Designing a minibinder against a nucleotidyltransferase substrate binding protein

The target, a nucleotidyltransferase substrate binding protein from Pseudomonadota, has the sequence: MKLDLSPFENALQSLDKVLKEYKKNSNEFMRDACIQRFEYCYELSWKMLKRFLETTSPGINLIDELSFPDLIRVSNEKNLLRSDWEKWKIYRDARNATSHAYNEKKAKEVFSVIPDFYLEAEFLLNNLKKGNEHLE

The starting binder, 63 residues long, has the sequence: MKISKEMLEKLVDIYKENVEFMEEHPEFFNGEQSRESYFRNKRTIAELKEMIKEKEKEEEEEQ

Here is the predicted structure of the unmutated complex.
């Protein structure tokens, strides 16, 4: 059964749009929109990854019970991810910090992670699309 | 930095898109963090609309 990747793809396109707008006009509202869309893309990336593994790996017991670091390690071993846990910990920490990004210093720190995460999520999306081509 | 009326209108559209995305995908946005994000975006839309009203008032007073 093929995954519906359109929510993830649409979220990434929306993030790309506001990242480009921020380069033109770097006001705080546009930066906060980038951070908001980063939150969406982050959540969708690992949820789609998890659902893909549940569909394609019937020999792996209880994907739902994997810790997040183990989810990343398994996915990296299957060549679905560009980066290993070291980078994904940075993305997770940035995601957790978004609830505290109400001051400018913290918001800029979170924002600095987003362009690199976009490349990672794009890599993942492309691999999930390839995996979908082999599902019925 | 002063934000133009045109940029404020663009920002309102961007934040409305955030709200609509969450409404379209409740299966992904169904927790306390998502609910807080939803209402935060709605408050930002209201704030941006007030800023637009102030710009329009300033334009009328320059007549």
């Amino acid at each position: 059964m093929k995954l519906d990747l359109s929510p993830f793809e649409n979220a990434l396109q929306s993030l790309d749009k506001v990242l480009k707008e921020y380069k033109k006009n770097s006001n705080e509202f546009m930066r906060d929109a980038c951070i908001q869309r980063f939150e969406y893309c982050y959540e969708l990336s690992w949820k789609m990854l998890k659902r893909f593994l549940e569909t394609t790996s019937p020999g792996i017991n209880l994907i739902d019970e994997l810790s997040f670091p183990d989810l990343i390690r398994v996915s990296n071993e299957k060549n679905l991810l560009r980066s290993d846990w070291e980078k994904w910990k940075i993305y997770r920490d940035a995601r957790n910090a978004t609830s505290h990004a109400y001051n400018e210093k913290k918001a800029k720190e979170v924002f600095s992670v987003i362009p690199d995460f976009y490349l990672e999520a794009e890599f993942l999306l492309n691999n999930l699309k390839k995996g979908n081509e082999h599902l019925e | 930095m002063k934000i133009s009326k045109e940029m404020l209108e663009k920002l309102v559209d961007i934040y409305k898109e955030n709200v609509e995305f969450m409404e379209e995908h409740p299966e992904f946005f169904n927790g306390e963090q998502s609910r807080e994000s939803y209402f935060r975006n709605k408050r930002t839309i209201a704030e941006l609309k007030e800023m637009i009203k102030e710009k329009e008032k300033e334009e009328e007073e320059e007549q």

The site is mostly helical. It offers nonpolar side chains at target P7, V18, F29, M30, Y40, L44 and M48, among polar and charged ones such as N10, E21, Q36, R37 and R95. The binder meets it with two helices and the loop between them. All structures and effects on binding described here are computed estimates, not measurements. Each design is compared with the reference, the best design so far, which is initially the starting binder.

The first design is Y15S + L48F. Binder Y15, in helix 1, rests on target A33 and hydrogen-bonds to the backbone of target F29 and A33, while binder L48, in helix 2, lies against target F29. The pair is disfavored by the calculation. The new phenylalanine keeps its partner, but serine only grazes target Q36. Losing tyrosine's reach is a plausible cause, though the swaps are not separated.

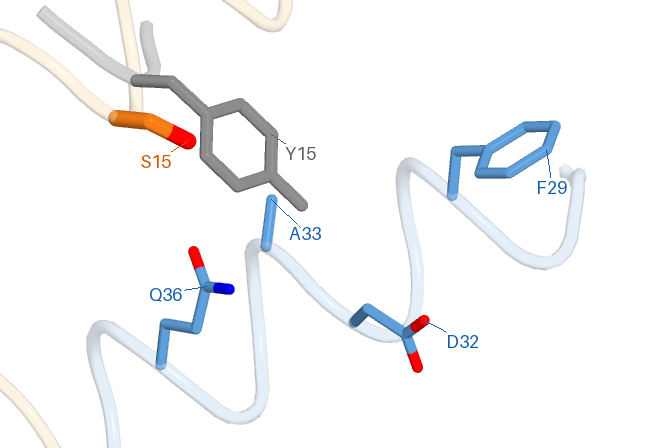
Binder Y15S near target F29, D32, A33 and Q36, with the old side chain gray, the new one orange and target residues blue. The close-ups each come from a single predicted structure, whose polar contacts are dashed; the text counts only contacts that most of the models share.

F28Y + F29Y adds a hydroxyl to each of two binder loop rings. Binder F28 covers target P7, L44 and M48 and bonds through its backbone to target K47; binder F29 touches target Y40. The modelled interface deteriorates. Both tyrosines retain the packing, but the bond to K47 disappears, as do hydrogen bonds from binder N18 and R40. The hydroxyls may be hard to accommodate on this nonpolar surface.

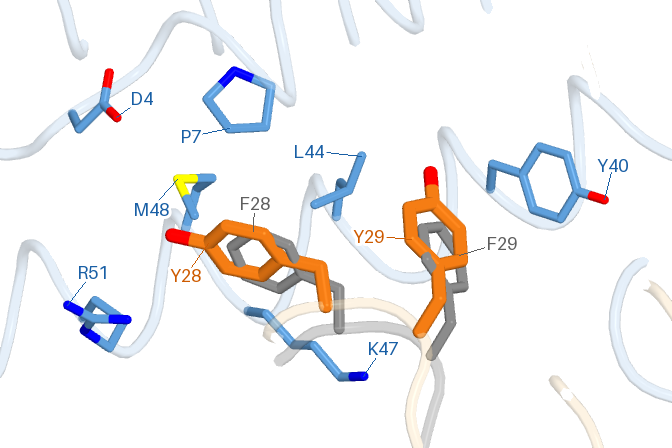
Binder F28Y + F29Y with target P7, Y40, L44, K47 and M48.

S37R replaces a helix 2 serine that hydrogen-bonds to target Q36. The prediction is essentially unchanged, and the reference stays. Arginine forms a salt bridge with target E39 but comes close to the positive target R95, so attraction and repulsion may cancel.

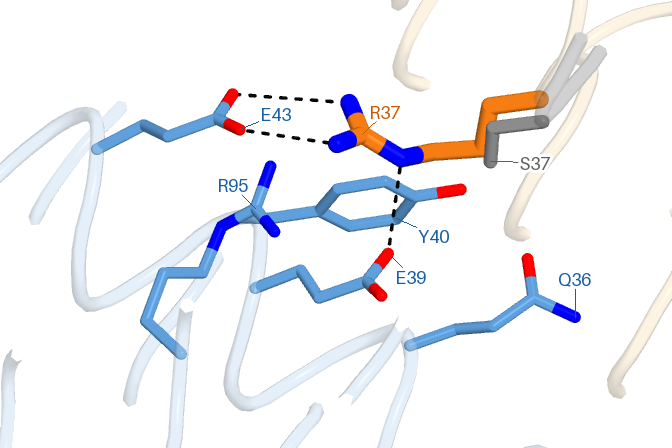
Binder S37R among target Q36, E39 and R95.

I14A + F28A shortens two side chains. Binder I14, in helix 1, nestles against target V18 and M30 and makes a backbone hydrogen bond to target R37, while binder F28 covers the patch around target L44. The predicted effect is strongly negative. No reliable bound arrangement emerges, perhaps because too much nonpolar surface is removed at once.

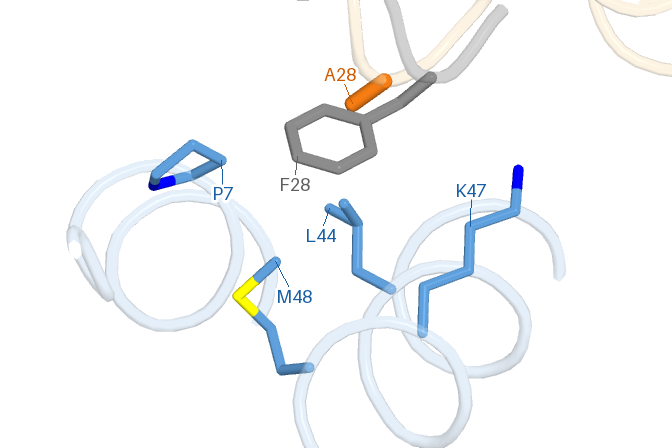
Binder F28A with target P7, L44, K47 and M48.

I14M + F28E puts a flexible chain and an acid at those same nonpolar contacts. This design underperforms in silico. Methionine keeps target M30 but trades V18 for E21. Glutamate gains a salt bridge to target R51 while giving up P7 and M48. The new charge pair apparently cannot repay the altered packing.

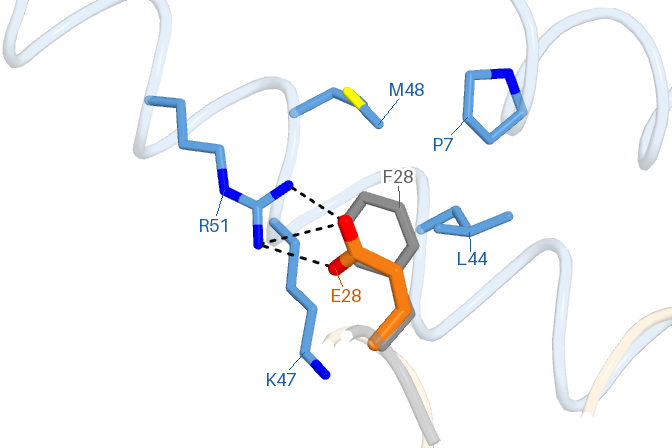
Binder F28E with target P7, L44, M48 and R51.

L11Q changes a helix 1 leucine that sits against target F29 and M30. The calculation strongly disfavors it. Glutamine leaves both and hydrogen-bonds to target N27 instead. This single swap suggests that covering those greasy side chains is worth much more than a polar bond nearby.

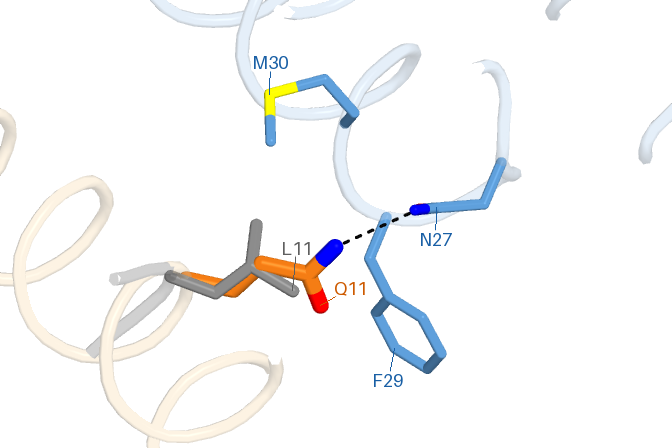
Binder L11Q beside target N27, F29 and M30.

F28N puts a small amide in place of the binder ring that spans target P7, L44 and M48. The modelled interface deteriorates sharply. Asparagine keeps target L44 and K47 and hydrogen-bonds to R51, but no longer reaches P7 or M48. A polar group seems a poor cover for this patch.

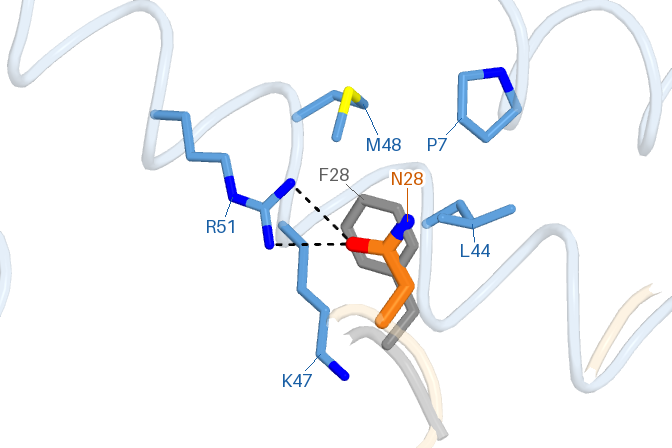
Binder F28N with target P7, L44, M48 and R51.

In F21I + H25F, the residues replaced are binder F21, which contacts target A11, Y40 and L44 from helix 1, and binder H25, which leans on target P7 from the loop. The predicted effect is negative. Isoleucine retains only Y40, phenylalanine stays on P7, and binder R40 loses its salt bridge to target E39. Which change matters is unresolved.

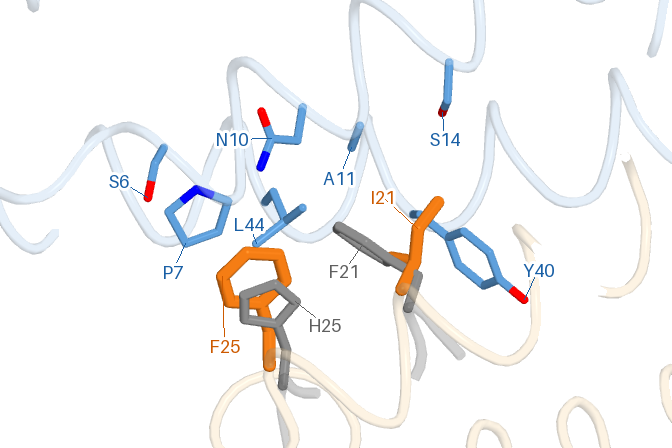
Binder F21I + H25F with target P7, A11, Y40 and L44.

M51L alters a helix 2 residue that touches target F29. The calculation is indifferent, and the swap is not kept. Leucine makes the same contact, so either nonpolar chain seems adequate.

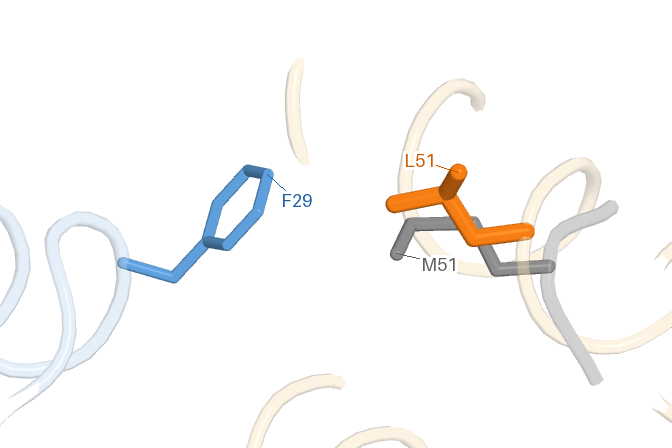
Binder M51L beside target F29.

F28A alone removes the binder ring from target P7, L44 and M48. It underperforms the reference in silico. Only the backbone bond to target K47 survives, supporting a role for the ring's packing. The setback is smaller than with I14A + F28A, which implicates binder I14 too. It is also smaller than with F28N, possibly because alanine brings no polar group to the patch.

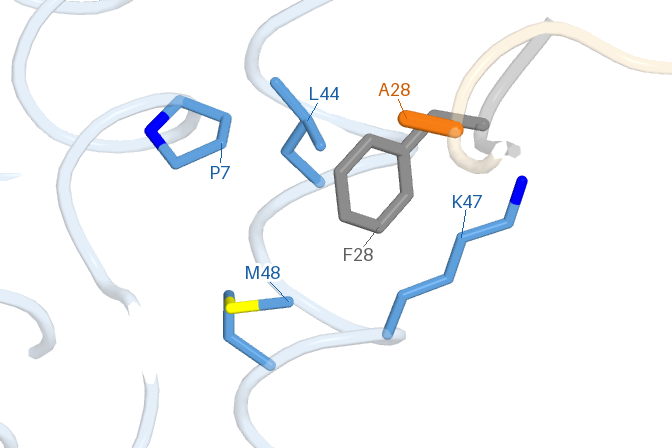
Binder F28A facing target P7, L44, K47 and M48.

F21P replaces the binder ring on target A11, Y40 and L44 with proline. The modelled interface holds about level, and the reference is retained. Proline touches only Y40, while binder F29 picks up target L44. The contacts do not explain why this is tolerated, since F21I + H25F showed a similar shift. Lost ring packing alone is therefore a doubtful explanation for that earlier result.

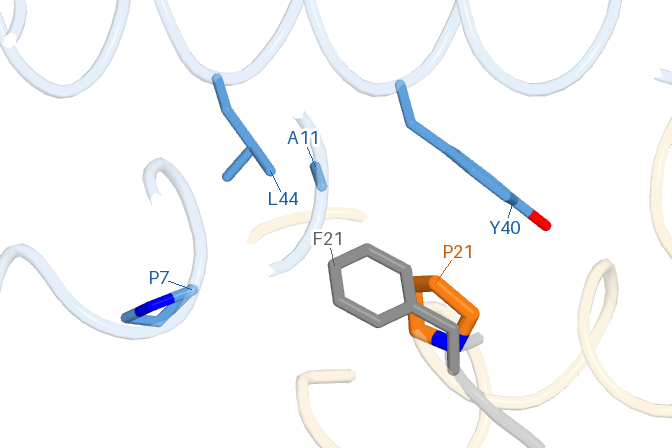
Binder F21P with target A11, Y40 and L44.

I3N + E17N changes binder I3, which lies on target N27 and F29 near the binder's N terminus, and binder E17, which forms salt bridges from helix 1 to target K17 and R37. The calculation disfavors the pair. Binder N3 finds no lasting partner, and binder N17 merely brushes target R37. Lost packing, lost charge pairing or both could be responsible.

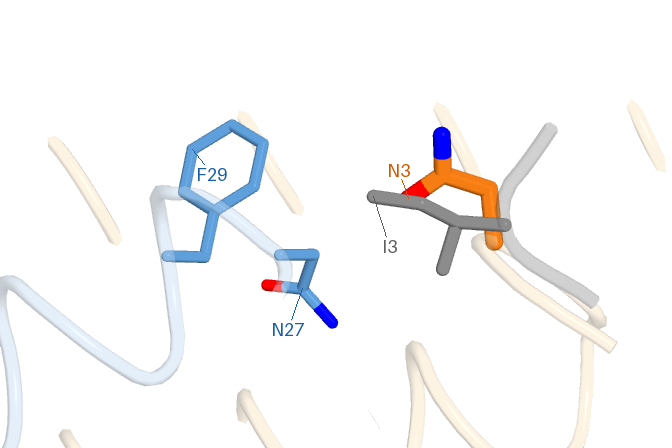
Binder I3N near target N27 and F29.

M7V + H25Y changes the helix 1 methionine against target N25 and the loop histidine against target P7. The predicted effect is positive, and this design becomes the reference. Valine keeps its contact, tyrosine stays on P7 and adds a hydrogen bond to target N10, and binder F21 now touches N10 too. A bond gained without sacrificing packing is an attractive explanation, but neither swap is tested alone.

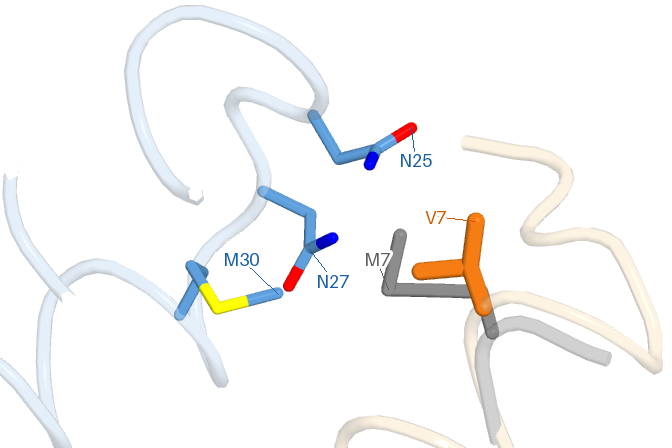
Binder M7V near target N25, N27 and M30.

On this background, L11M + R40P alters the binder leucine on target F29 and M30 and a helix 2 arginine bonded to target Q36. The design underperforms badly in silico. Methionine preserves the leucine's partners, whereas proline makes no stable contact, and binder E47 and N18 lose contacts too. Proline may distort the helix, although a poorer methionine fit cannot be excluded.

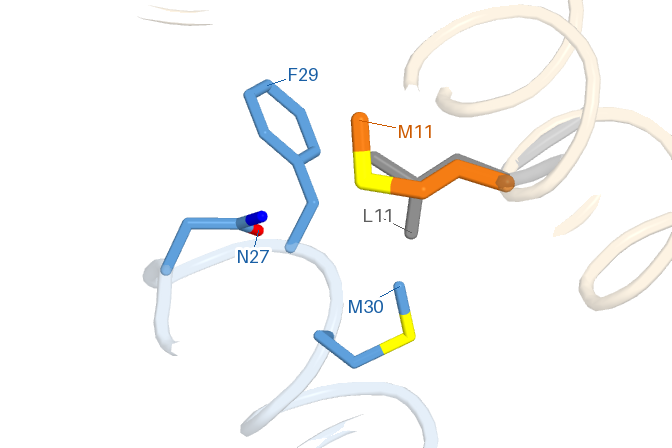
Binder L11M with target N27, F29 and M30.

N18V + F21H changes two helix 1 residues. Binder N18 touches target Q36 and Y40 and hydrogen-bonds to R37 and, through its backbone, Y40; binder F21 contacts target N10, A11, Y40 and L44. The modelled interface deteriorates greatly. Valine rests on R37 and Y40 without either bond, and histidine loses N10 and L44. Since proline was tolerated at position 21, suspicion falls on the lost asparagine bonds, but histidine may carry its own cost.

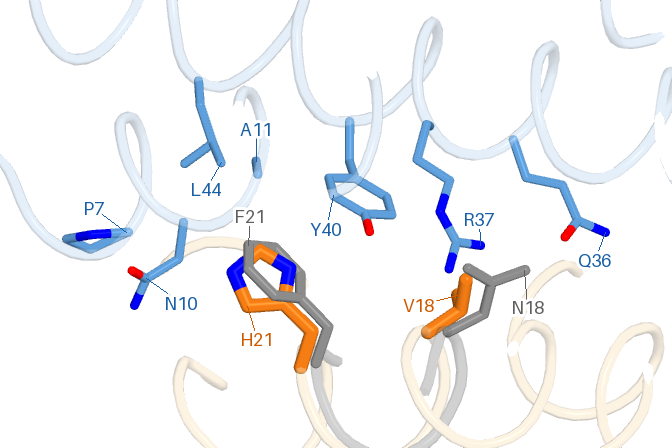
Binder N18V + F21H with target N10, A11, Q36, R37, Y40 and L44.

M22R replaces a helix 1 methionine lying against target Y40. It is favored by the calculation and joins M7V + H25Y in the reference. Arginine's long chain still lies on Y40, with no new salt bridge. Binder F29 gains target E43 and L44, and binder Q33 gains target S99, while binder R40 loses its bond to target Q36. The benefit may come from a small resettling of the interface.

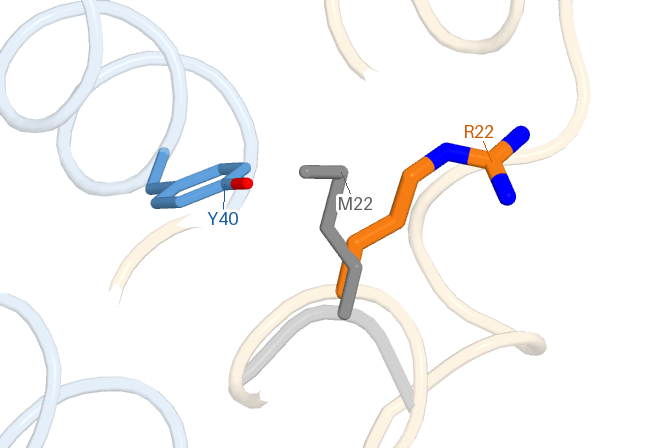
Binder M22R beside target Y40.

I14V trims one carbon from the binder side chain that meets target V18 and M30. The predicted effect is strongly negative. Valine keeps the backbone bond to target R37 but reaches neither nonpolar partner, and binder R22 leaves target Y40. Reach appears critical here, consistent with the earlier alanine and methionine designs, both of which also lacked the original fit.

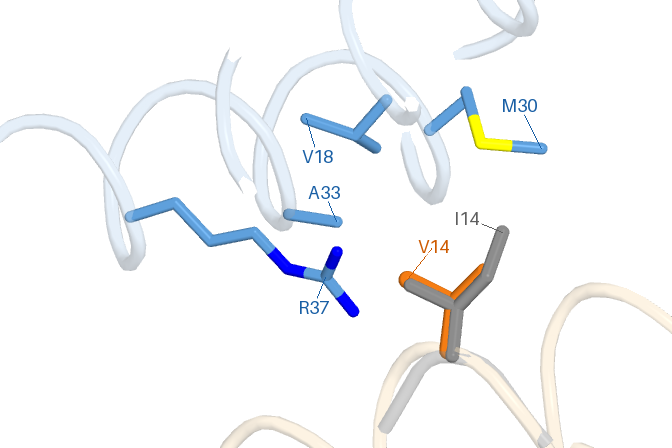
Binder I14V with target V18, M30 and R37.

The best design overall carries M7V + M22R + H25Y and outperforms the starting binder in silico, with a confidently predicted interface. Its sequence is: MKISKEVLEKLVDIYKENVEFREEYPEFFNGEQSRESYFRNKRTIAELKEMIKEKEKEEEEEQ

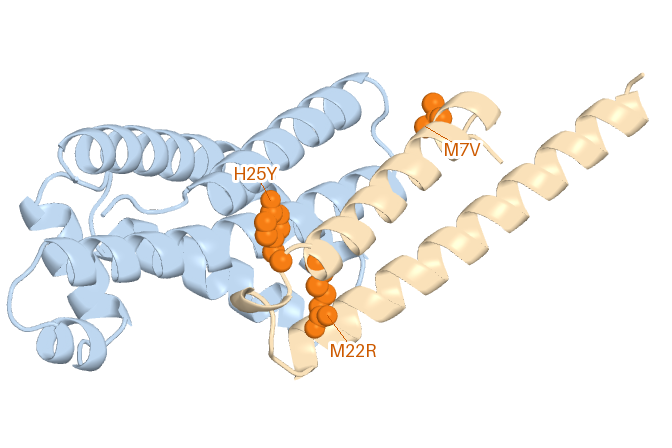
The final complex, with the target pale blue, the binder pale orange and the side chains that differ from the start as orange spheres.

The predictions favor a binder that keeps the target's nonpolar patches covered. The clearest preferences are for leucine at binder position 11 on target F29 and M30, isoleucine at 14 reaching target V18 and M30, and phenylalanine at 28 across target P7, L44 and M48. Arginine at binder 22 is favored beside target Y40, as is the combination of valine at 7 and tyrosine at 25. Evidence from paired swaps, which is less certain, supports keeping binder Y15, E17 and N18 for their polar bonds, along with I3 and F29 for packing. Binder positions 21, 37 and 51 each tolerate at least one alternative.

The calculations argue against shortening binder 14 or 28, against polar side chains at 11 or 28 even when they gain a hydrogen bond, and probably against proline within helix 2. On this target, a new polar contact looks most useful when the existing packing stays in place.